User: The target is a nucleotidyltransferase family protein from Hydrogenobacter thermophilus: MNEIRKNKTVGFFILAAGRCERFGAPKFLFPYEGMPLLKRLLEKCLIVEPEHTYIITGAYHKEIASKVENGRLIYNPKYSEGMASSIRLVSEKATELELEAIVLILSDQPFVNDYMLRMLINRFNEGYDIVSFEKNGEPCPPSLFSRRYYKALAELKGDTGAKKIIKEAKRKEVIRGFDHLLEDFDNVWDYLRLTSEDPLKRS

The starting binder is a nanobody: QVQLQESGGGLVQAGGSLRLSCAVSGITVSKLFMYWYRQAPGKQRELVAIIGMNGETDYADSAKGRFTISRDNTKNTVYLQMDNLKPEDTAVYYCNALTFDGQYWGQGTQVTVSS

Co-folded model of the target and the binder:
């Protein structure tokens, strides 16, 4: 009988609380390859971490609940304060659940996959306290933070993300070479460019 | 069932104007992104104009200042007003809708601009 090695507990948190003002609609609910982007991303996360995967909701909570059935939704009533309020809520939930690390995932990166998410966990298991991707020389989500950083994450203010925390960390790993999978979209032009839904290719 | 029907294409002299219409049935245009693509023979399709759910508009550089996209919610119809037309505007123009269930396309309407 083989003993099961205890794995560190890691939670995945998809940040989907924003108003999507440049897009003008809940951009993460639009389809990619036959399903809502947010549902596709949730499924990638669940392959890697079926127990501790959550979606932080806000402006579009009801729409997300109706289109992304039975996901573990956490409503942020302070979503209008900016991204930092969602990250604070994640740090509070991670502390409550006694998670050893979290991964922050943006809802507007359609090409993030389970291989990339596994890379973050593997580097954390090797002893890094922060693991992040890099795009254009800058830290880019998805990013992993060990519980040593929950207080720093909880102290973020305004519409800032965790980029400064990543840049200043000493026990970090930065994963390069994935820029093509880290593309994001802010508007409908970007969405249409990034998807391949073209009826002129049908027939 | 969502259906898009374009009209208003045809032949026009350079410098002239045309107004394309896209009648939409099966869904309310005010809850959609509506847009026009065009494709000339042998060319890649080009996104021309977008009108968003809140009425925000945006245009390709080739269309700015000459084309105007608009929406009439009472007629459930989207328009593309094309002014100061040039021979390079010759293409099939497609009306399109982006919904949470996917994209819908019209059949296309031919616009031909003669010099």
């Amino acid at each position: 009988m083989n003993e099961i090695r205890k794995n560190k507990t890691v939670g995945f948190f998809i940040l989907a609380a924003g108003r999507c003002e440049r897009f003008g609609a809940p951009k993460f609910l639009f389809p990619y390859e036959g399903m809502p982007l947010l549902k596709r991303l949730l499924e990638k996360c669940l392959i890697v971490e079926p127990e501790h995967t959550y979606i932080i909701t806000g402006a579009y909570h009801k729409e997300i609940a109706s289109k992304v059935e039975n996901g573990r939704l956490i409503y942020n009533p302070k979503y209008s304060e900016g991204m930092a309020s969602s990250i604070r809520l994640v740090s509070e939930k991670a502390t409550e659940l006694e998670l050893e690390a979290i991964v922050l995932i943006l809802s507007d990166q359609p090409f993030v996959n389970d291989y990339m998410l596994r890379m973050l966990i593997n580097r954390f298991n090797e002893g890094y306290d922060i693991v992040s991707f890099e795009k254009n020389g800058e830290p880019c989500p998805p990013s992993l933070f060990s519980r040593r950083y929950y207080k720093a994450l909880a102290e973020l203010k305004g519409d800032t993300g965790a980029k400064k925390i990543i840049k200043e960390a000493k026990r970090k790993e930065v994963i390069r070479g994935f820029d093509h999978l880290l593309e994001d979209f802010d508007n409908v032009w970007d969405y249409l460019r990034l998807t391949s839904e073209d009826p002129l290719k049908r027939s | 069932q969502v259906q898009l029907q374009e009209s208003g294409g045809g032949l026009v002299q350079a410098g002239g104007s045309l107004r394309l219409s896209c009648a939409v049935s099966g869904i309310t245009v005010s809850k959609l992104f509506m847009y026009w693509y065009r494709q000339a023979p042998g060319k890649q399709r080009e996104l021309v104009a977008i009108i968003g759910m809140n009425g925000e508009t945006d245009y390709a550089d080739s269309a700015k200042g000459r084309f105007t996209i608009s929406r009439d919610n009472t007629k459930n119809t989207v328009y593309l007003q094309m002014d100061n037309l040039k021979p390079e505007d010759t293409a099939v123009y497609y009306c399109n809708a982006l919904t949470f269930d996917g994209q819908y396309w019209g059949q296309g309407t031919q616009v031909t601009v003669s010099s």

Where does it sit?

Expert: It covers target loop residues Phe23, Ala25, Pro26 and Phe30, nearby helical residues Leu29 and Lys67, and a helix bearing Val188, Trp189, Tyr191 and Leu192. Numbering is sequential along each chain, without an antibody scheme. All structures and binding changes here are computed predictions, not observations. Each trial is compared with the parent, the best design so far.

User: Trial 1 makes the swaps I50L and G102D. What happens?

Expert: Predicted affinity falls sharply. In the parent, Ile50 of CDR2 rests against target Val188 and Trp189, while Gly102 of CDR3 grazes target Pro31. The variant has no reliable pose, so either the reshaped side chain or the added charge could be responsible.

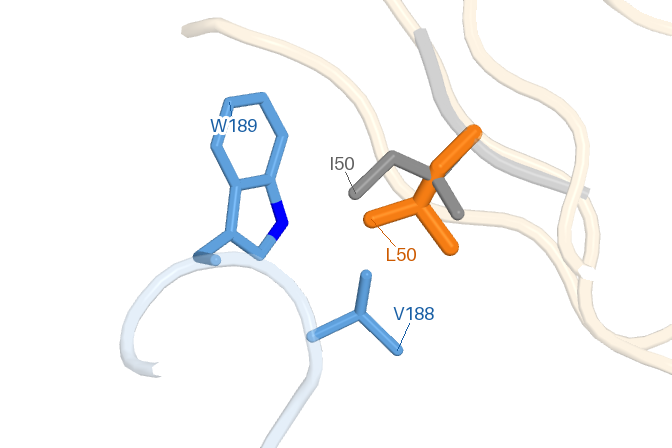
I50L near target Val188 and Trp189, laid onto the parent's pose, with the old side chain gray, the new one orange and target residues blue. Dashes in these pictures mark polar contacts in a single prediction; the text follows the consensus of the predictions, so the two can differ.

User: What about F33D, Y35A and G102T?

Expert: The set is predicted to be strongly deleterious. In CDR1, Phe33 nestles among target Phe23, Ala25, Phe30 and Val188, and Tyr35 covers target Leu192. No convincing pose remains. Removing both rings and putting a charge on a nonpolar patch probably costs much of that packing.

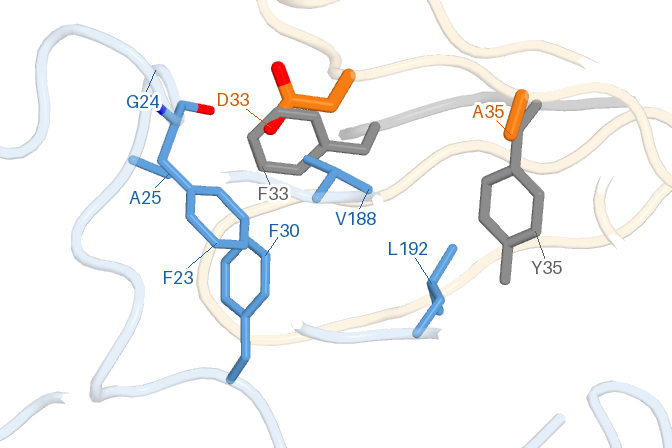
F33D and Y35A with target Phe23, Phe30, Val188 and Leu192.

User: And F33K, D58M and L98V?

Expert: This variant is predicted to bind far worse, and its placement is uncertain. Besides losing Phe33, it gives up Asp58's hydrogen bond to target Trp189 and shortens Leu98, the CDR3 residue lying against target Phe30 and Tyr191. Any of these could contribute.

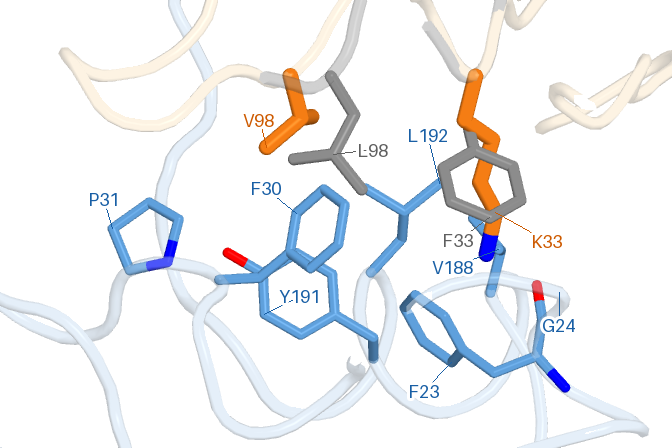
F33K and L98V near target Phe23, Phe30 and Tyr191, laid onto the parent's pose.

User: How does D58I with G102V fare?

Expert: Predicted affinity falls. Isoleucine cannot make Asp58's hydrogen bond to target Trp189, and valine may restrict the CDR3 backbone where glycine allows freedom. Without a dependable pose, both explanations are tentative.

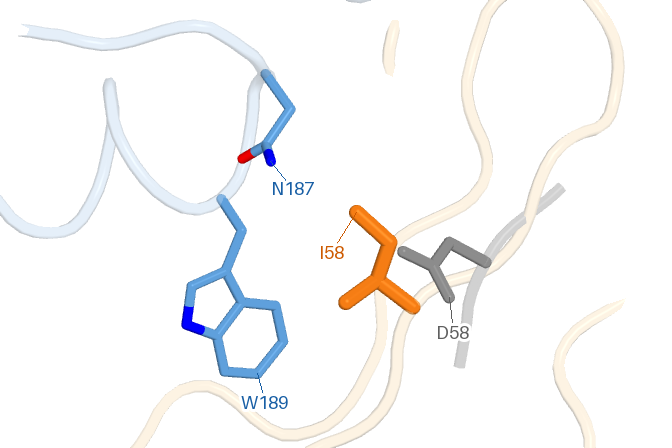
D58I beside target Asn187 and Trp189.

User: Trial 5 pairs S30N with Q103K. What is the result?

Expert: The pair is predicted to be beneficial, and the variant becomes the parent. Gln103 in CDR3 only skims target Tyr191, Leu192, Thr195 and Glu197, whereas the longer Lys103 hydrogen-bonds to target Thr195 at both side chain and backbone. The binder's Ile50 also picks up target Leu192. CDR1 position 30 makes no lasting contact either way, so lysine is the likelier contributor, though it is not tested alone.

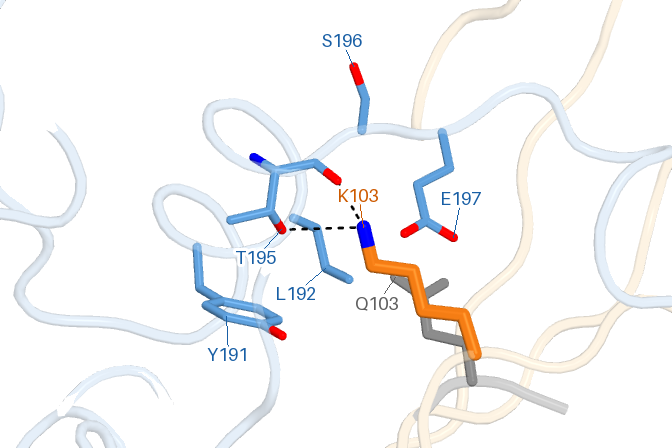
Q103K with target Tyr191, Thr195 and Glu197.

User: What do F33R, M53L, Y59W and D101Q do?

Expert: They bring a large drop in predicted affinity, with no trustworthy pose. The binder's Met53, Tyr59 and Asp101 touch the target only lightly in this parent. That leaves charged arginine in Phe33's nonpolar site as the main suspect.

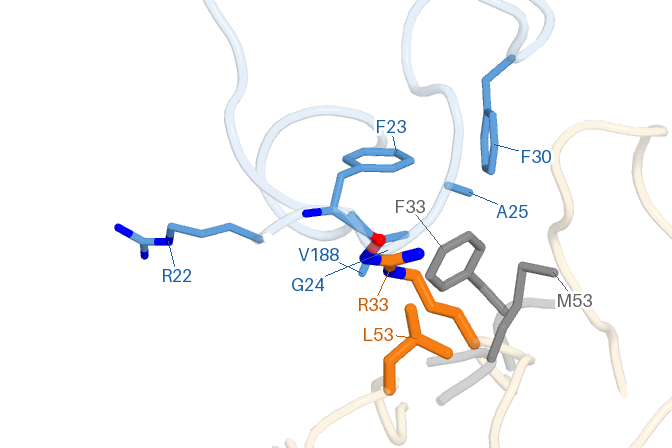
F33R and M53L near target Phe23, Gly24, Ala25 and Phe30.

User: And I50L, T99N and F100L together?

Expert: Predicted affinity rises, and all three swaps carry forward. In CDR3, Leu100 keeps phenylalanine's contacts with target Pro26, Leu29 and Phe30 and adds Lys67. A smaller, flexible side chain may fit better beside that lysine's hydrocarbon stem. Leu50 holds target Val188 and Trp189 but loses Leu192, and Asn99 brushes target Phe30 and Pro31 as threonine does. Since I50L is tolerated here, G102D looks more suspect in trial 1.

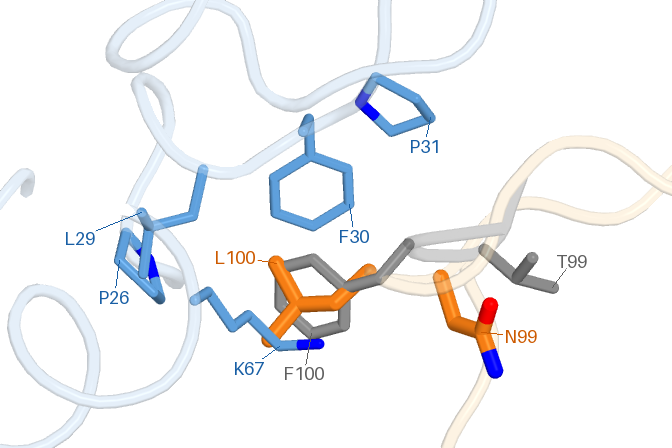
F100L and T99N with target Pro26, Leu29, Phe30, Pro31 and Lys67.

User: What follows from L50I, N99S, L100F and K103Q?

Expert: The combination is predicted to be heavily deleterious. It removes Lys103's hydrogen bonds to target Thr195 and replaces the leucine touching target Lys67. No clear pose emerges, although the sequence is close to the start. The contacts do not fully explain that.

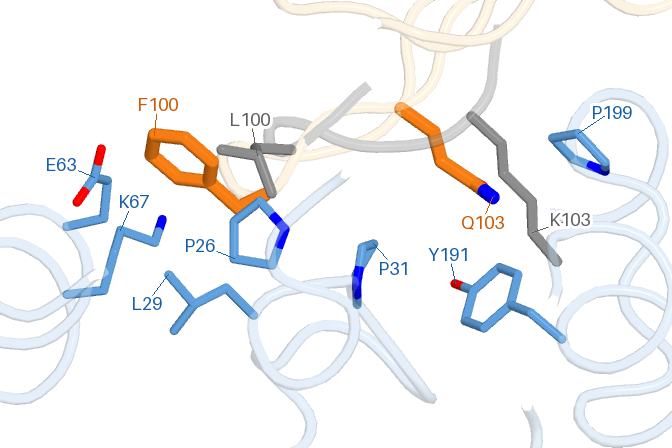
L100F and K103Q near target Pro26, Leu29, Lys67 and Tyr191.

User: How about L32A with M53Y?

Expert: This pair is predicted to bind much worse. Tyr53 in CDR2 reaches target Ala25, where methionine now has no stable contact, and position 32 stays off the target. The contacts do not account for the loss, but trimming Leu32 might loosen CDR1 next to Phe33.

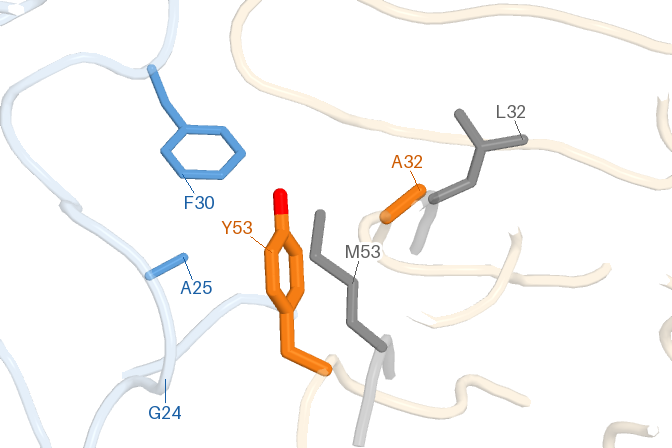
M53Y and L32A near target Gly24, Ala25 and Phe30.

User: And L32A and M53Y with D101E added?

Expert: Predicted affinity falls relative to the parent, though less than in trial 9. Tyr53 now lies against target Ala25 and Phe30. Asp101 in CDR3 hardly reaches target Lys67 in this parent, but glutamate, one carbon longer, forms a salt bridge with it. D101E is the only difference between the two trials, so it appears to help.

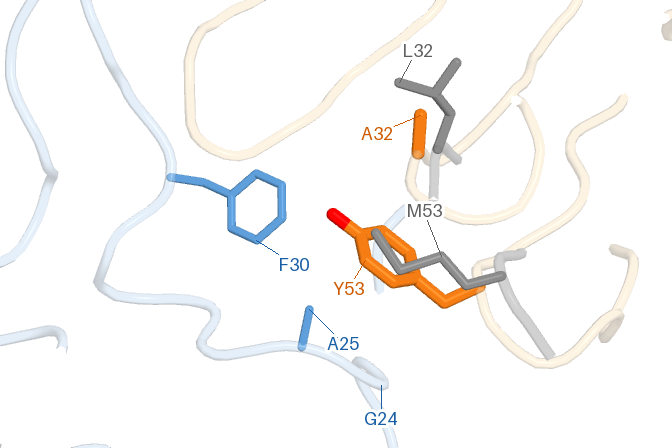
M53Y and L32A, in the variant carrying D101E, beside target Ala25 and Phe30.

User: What about T28P, V29L, M53Y and D101E?

Expert: This variant is predicted to bind better and becomes the parent. Glu101 again pairs with target Lys67, while Tyr53 only grazes target Gly24, Ala25 and Phe30. The binder's positions 28 and 29 have no persistent target contact before or after, so any effect is probably through CDR1's shape. Keeping Leu32 may matter too, but these influences cannot be separated.

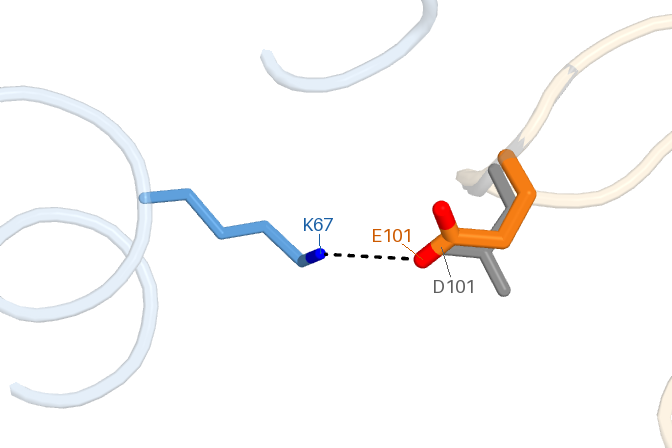
D101E beside target Lys67.

User: Trial 12 makes F33V, L50F and E101D. What happens?

Expert: Predicted affinity falls steeply. Val33 retains only target Val188, giving up Phe23, Ala25 and Phe30, and Asp101 loses the salt bridge to target Lys67. Phe50 touches the same residues as leucine. New contacts from Tyr53 to target Phe30 and from Leu100 to target Pro26 apparently cannot compensate.

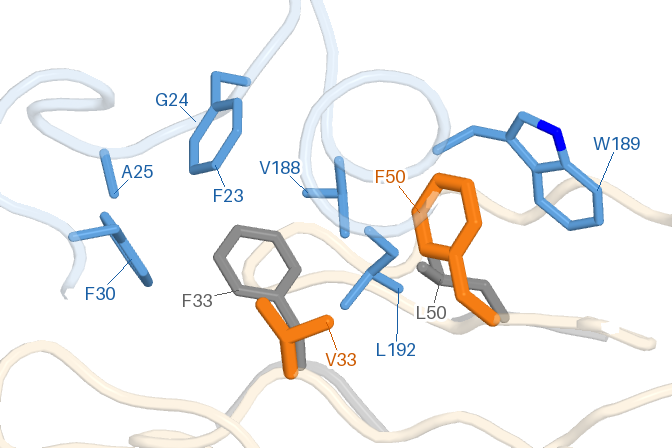
F33V and L50F with target Phe23, Phe30, Val188 and Trp189.

User: And F33W, Y53T, L100N and E101N?

Expert: These are predicted to be strongly deleterious. Trp33 keeps target Ala25, Phe30 and Val188 but misses Phe23, and Thr53 loses touch with the target. Asn100 gives up target Leu29, though its backbone hydrogen-bonds to target Lys67, and neutral Asn101 cannot form the salt bridge. The binder's Tyr37 gains a hydrogen bond to the target's Leu192 backbone and a contact with Ser196, seemingly too little in exchange.

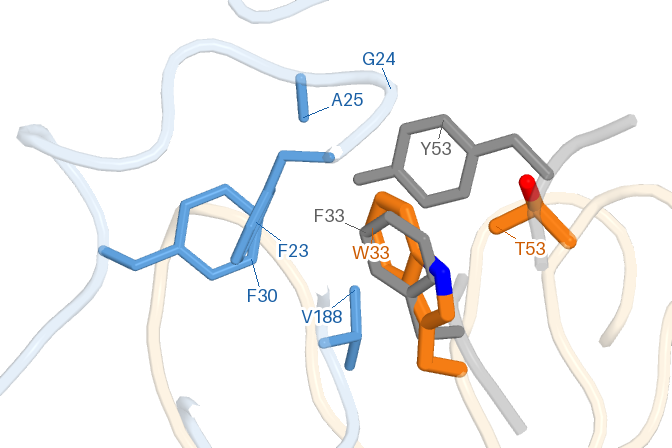
F33W and Y53T with target Phe23, Ala25, Phe30 and Val188.

User: What comes of F33Y, Y59L, L98V and L100K?

Expert: The variant is predicted to bind far worse and has no settled pose. Phe33, Leu98 and Leu100 all contact target Phe30 in the parent, so that shared packing probably suffers. Lys100 could also repel target Lys67.

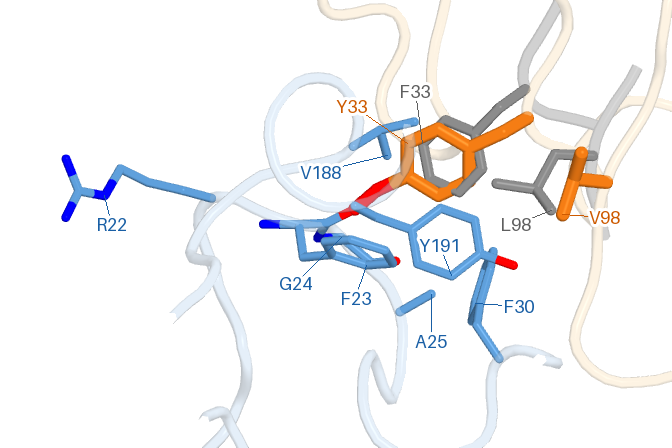
F33Y and L98V near target Phe23, Phe30, Val188 and Tyr191.

User: How do Y59V and L100V compare?

Expert: Predicted affinity falls. Position 59 in CDR2 brushes target Trp189 with either side chain. Val100 keeps target Phe30 but loses Leu29 and Lys67, suggesting that valine is too short to span this patch.

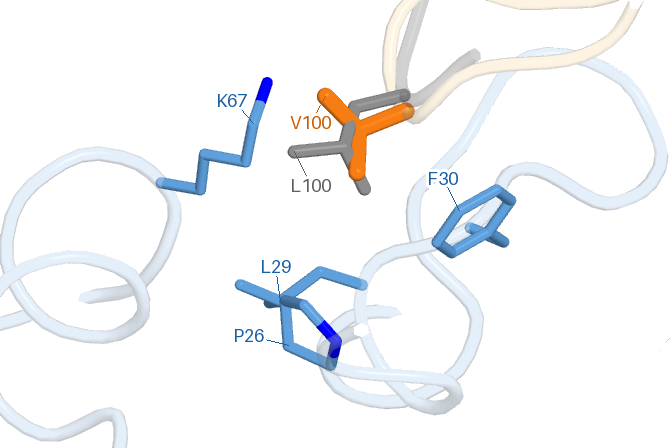
L100V with target Leu29, Phe30 and Lys67.

User: And M34V, L100F and G102A?

Expert: The predicted loss of affinity is large. Phe100 keeps target Leu29 and Phe30 and adds Ala25 and Pro26, but leaves Lys67. Elsewhere, Leu98 gains target Pro31 while Phe33 loses target Phe23. Position 34 stays off the target, and Ala102 skims target Pro31 as glycine does. The larger ring may displace its neighbors, or the other swaps may reshape the loops.

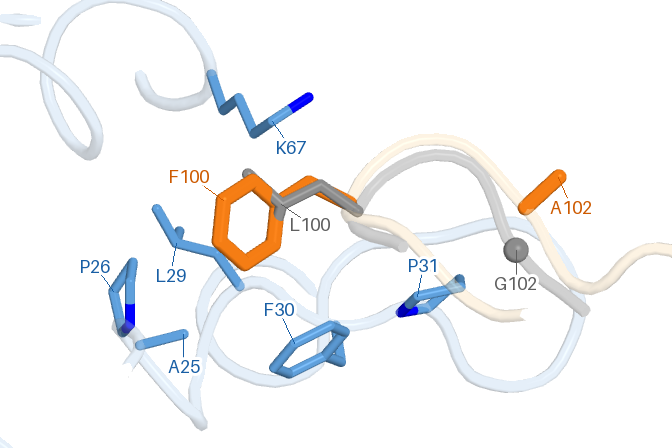
L100F and G102A with target Ala25, Pro26, Phe30, Pro31 and Lys67.

User: What about F33L, L100F and K103Q?

Expert: Together they are predicted to be highly deleterious, and the pose is unresolved. They alter Phe33 and Leu100 on the nonpolar patch and remove Lys103, which in this parent both lies along target Tyr191 and hydrogen-bonds to Thr195. The blame cannot be divided.

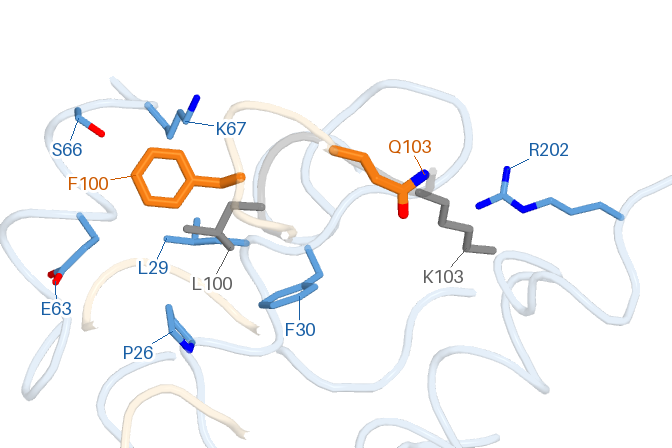
L100F and K103Q near target Pro26, Leu29, Phe30 and Lys67.

User: And F33Y, D58N, N99W and G102I?

Expert: Predicted affinity drops sharply, with no reliable pose. Tyrosine brings a hydroxyl to Phe33's nonpolar site, and Asn58 alters a residue resting on target Trp189. Bulky side chains at 99 and 102 may also crowd CDR3 where it passes target Phe30 and Pro31.

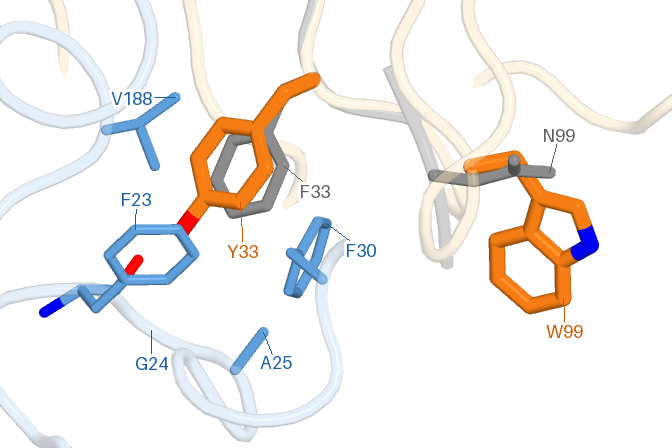
F33Y and N99W near target Phe23, Ala25 and Phe30, laid onto the parent's pose.

User: Which design is best overall?

Expert: The design from trial 11: QVQLQESGGGLVQAGGSLRLSCAVSGIPLNKLFMYWYRQAPGKQRELVALIGYNGETDYADSAKGRFTISRDNTKNTVYLQMDNLKPEDTAVYYCNALNLEGKYWGQGTQVTVSS

It carries T28P, V29L, S30N, I50L, M53Y, T99N, F100L, D101E and Q103K. It is predicted to bind far better than the start, with moderate confidence in the modelled interface.

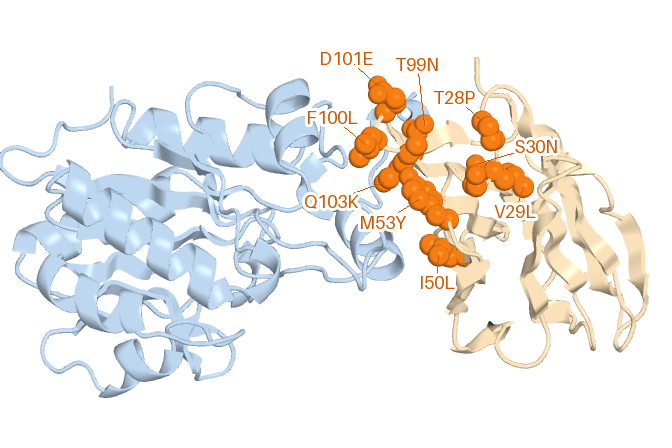
The final complex, with the target pale blue, the binder pale orange and side chains that differ from the start as orange spheres.

User: What does this target want from a binder?

Expert: The predictions favor a nonpolar center with polar contacts at its edges. The binder's Phe33 links target Phe23, Ala25, Phe30 and Val188, and every variant replacing it is predicted to bind far worse, though always alongside other swaps. Leucines at 98 and 100 surround target Phe30, reaching Tyr191 on one side and Leu29 and Lys67 on the other. The binder's Tyr35, Leu47, Leu50, Asp58 and Ala60 cover the helix bearing target Val188, Trp189 and Leu192.

At the edges, the predictions favor glutamate at 101, long enough to pair with target Lys67, and lysine at 103 to hydrogen-bond with target Thr195. They disfavor variants that put charge or a different shape at 33, shorten 98 or 100, or restore phenylalanine at 100. Replacing Leu32, Asp58 or Gly102 also accompanies only predicted losses, although none is tested alone.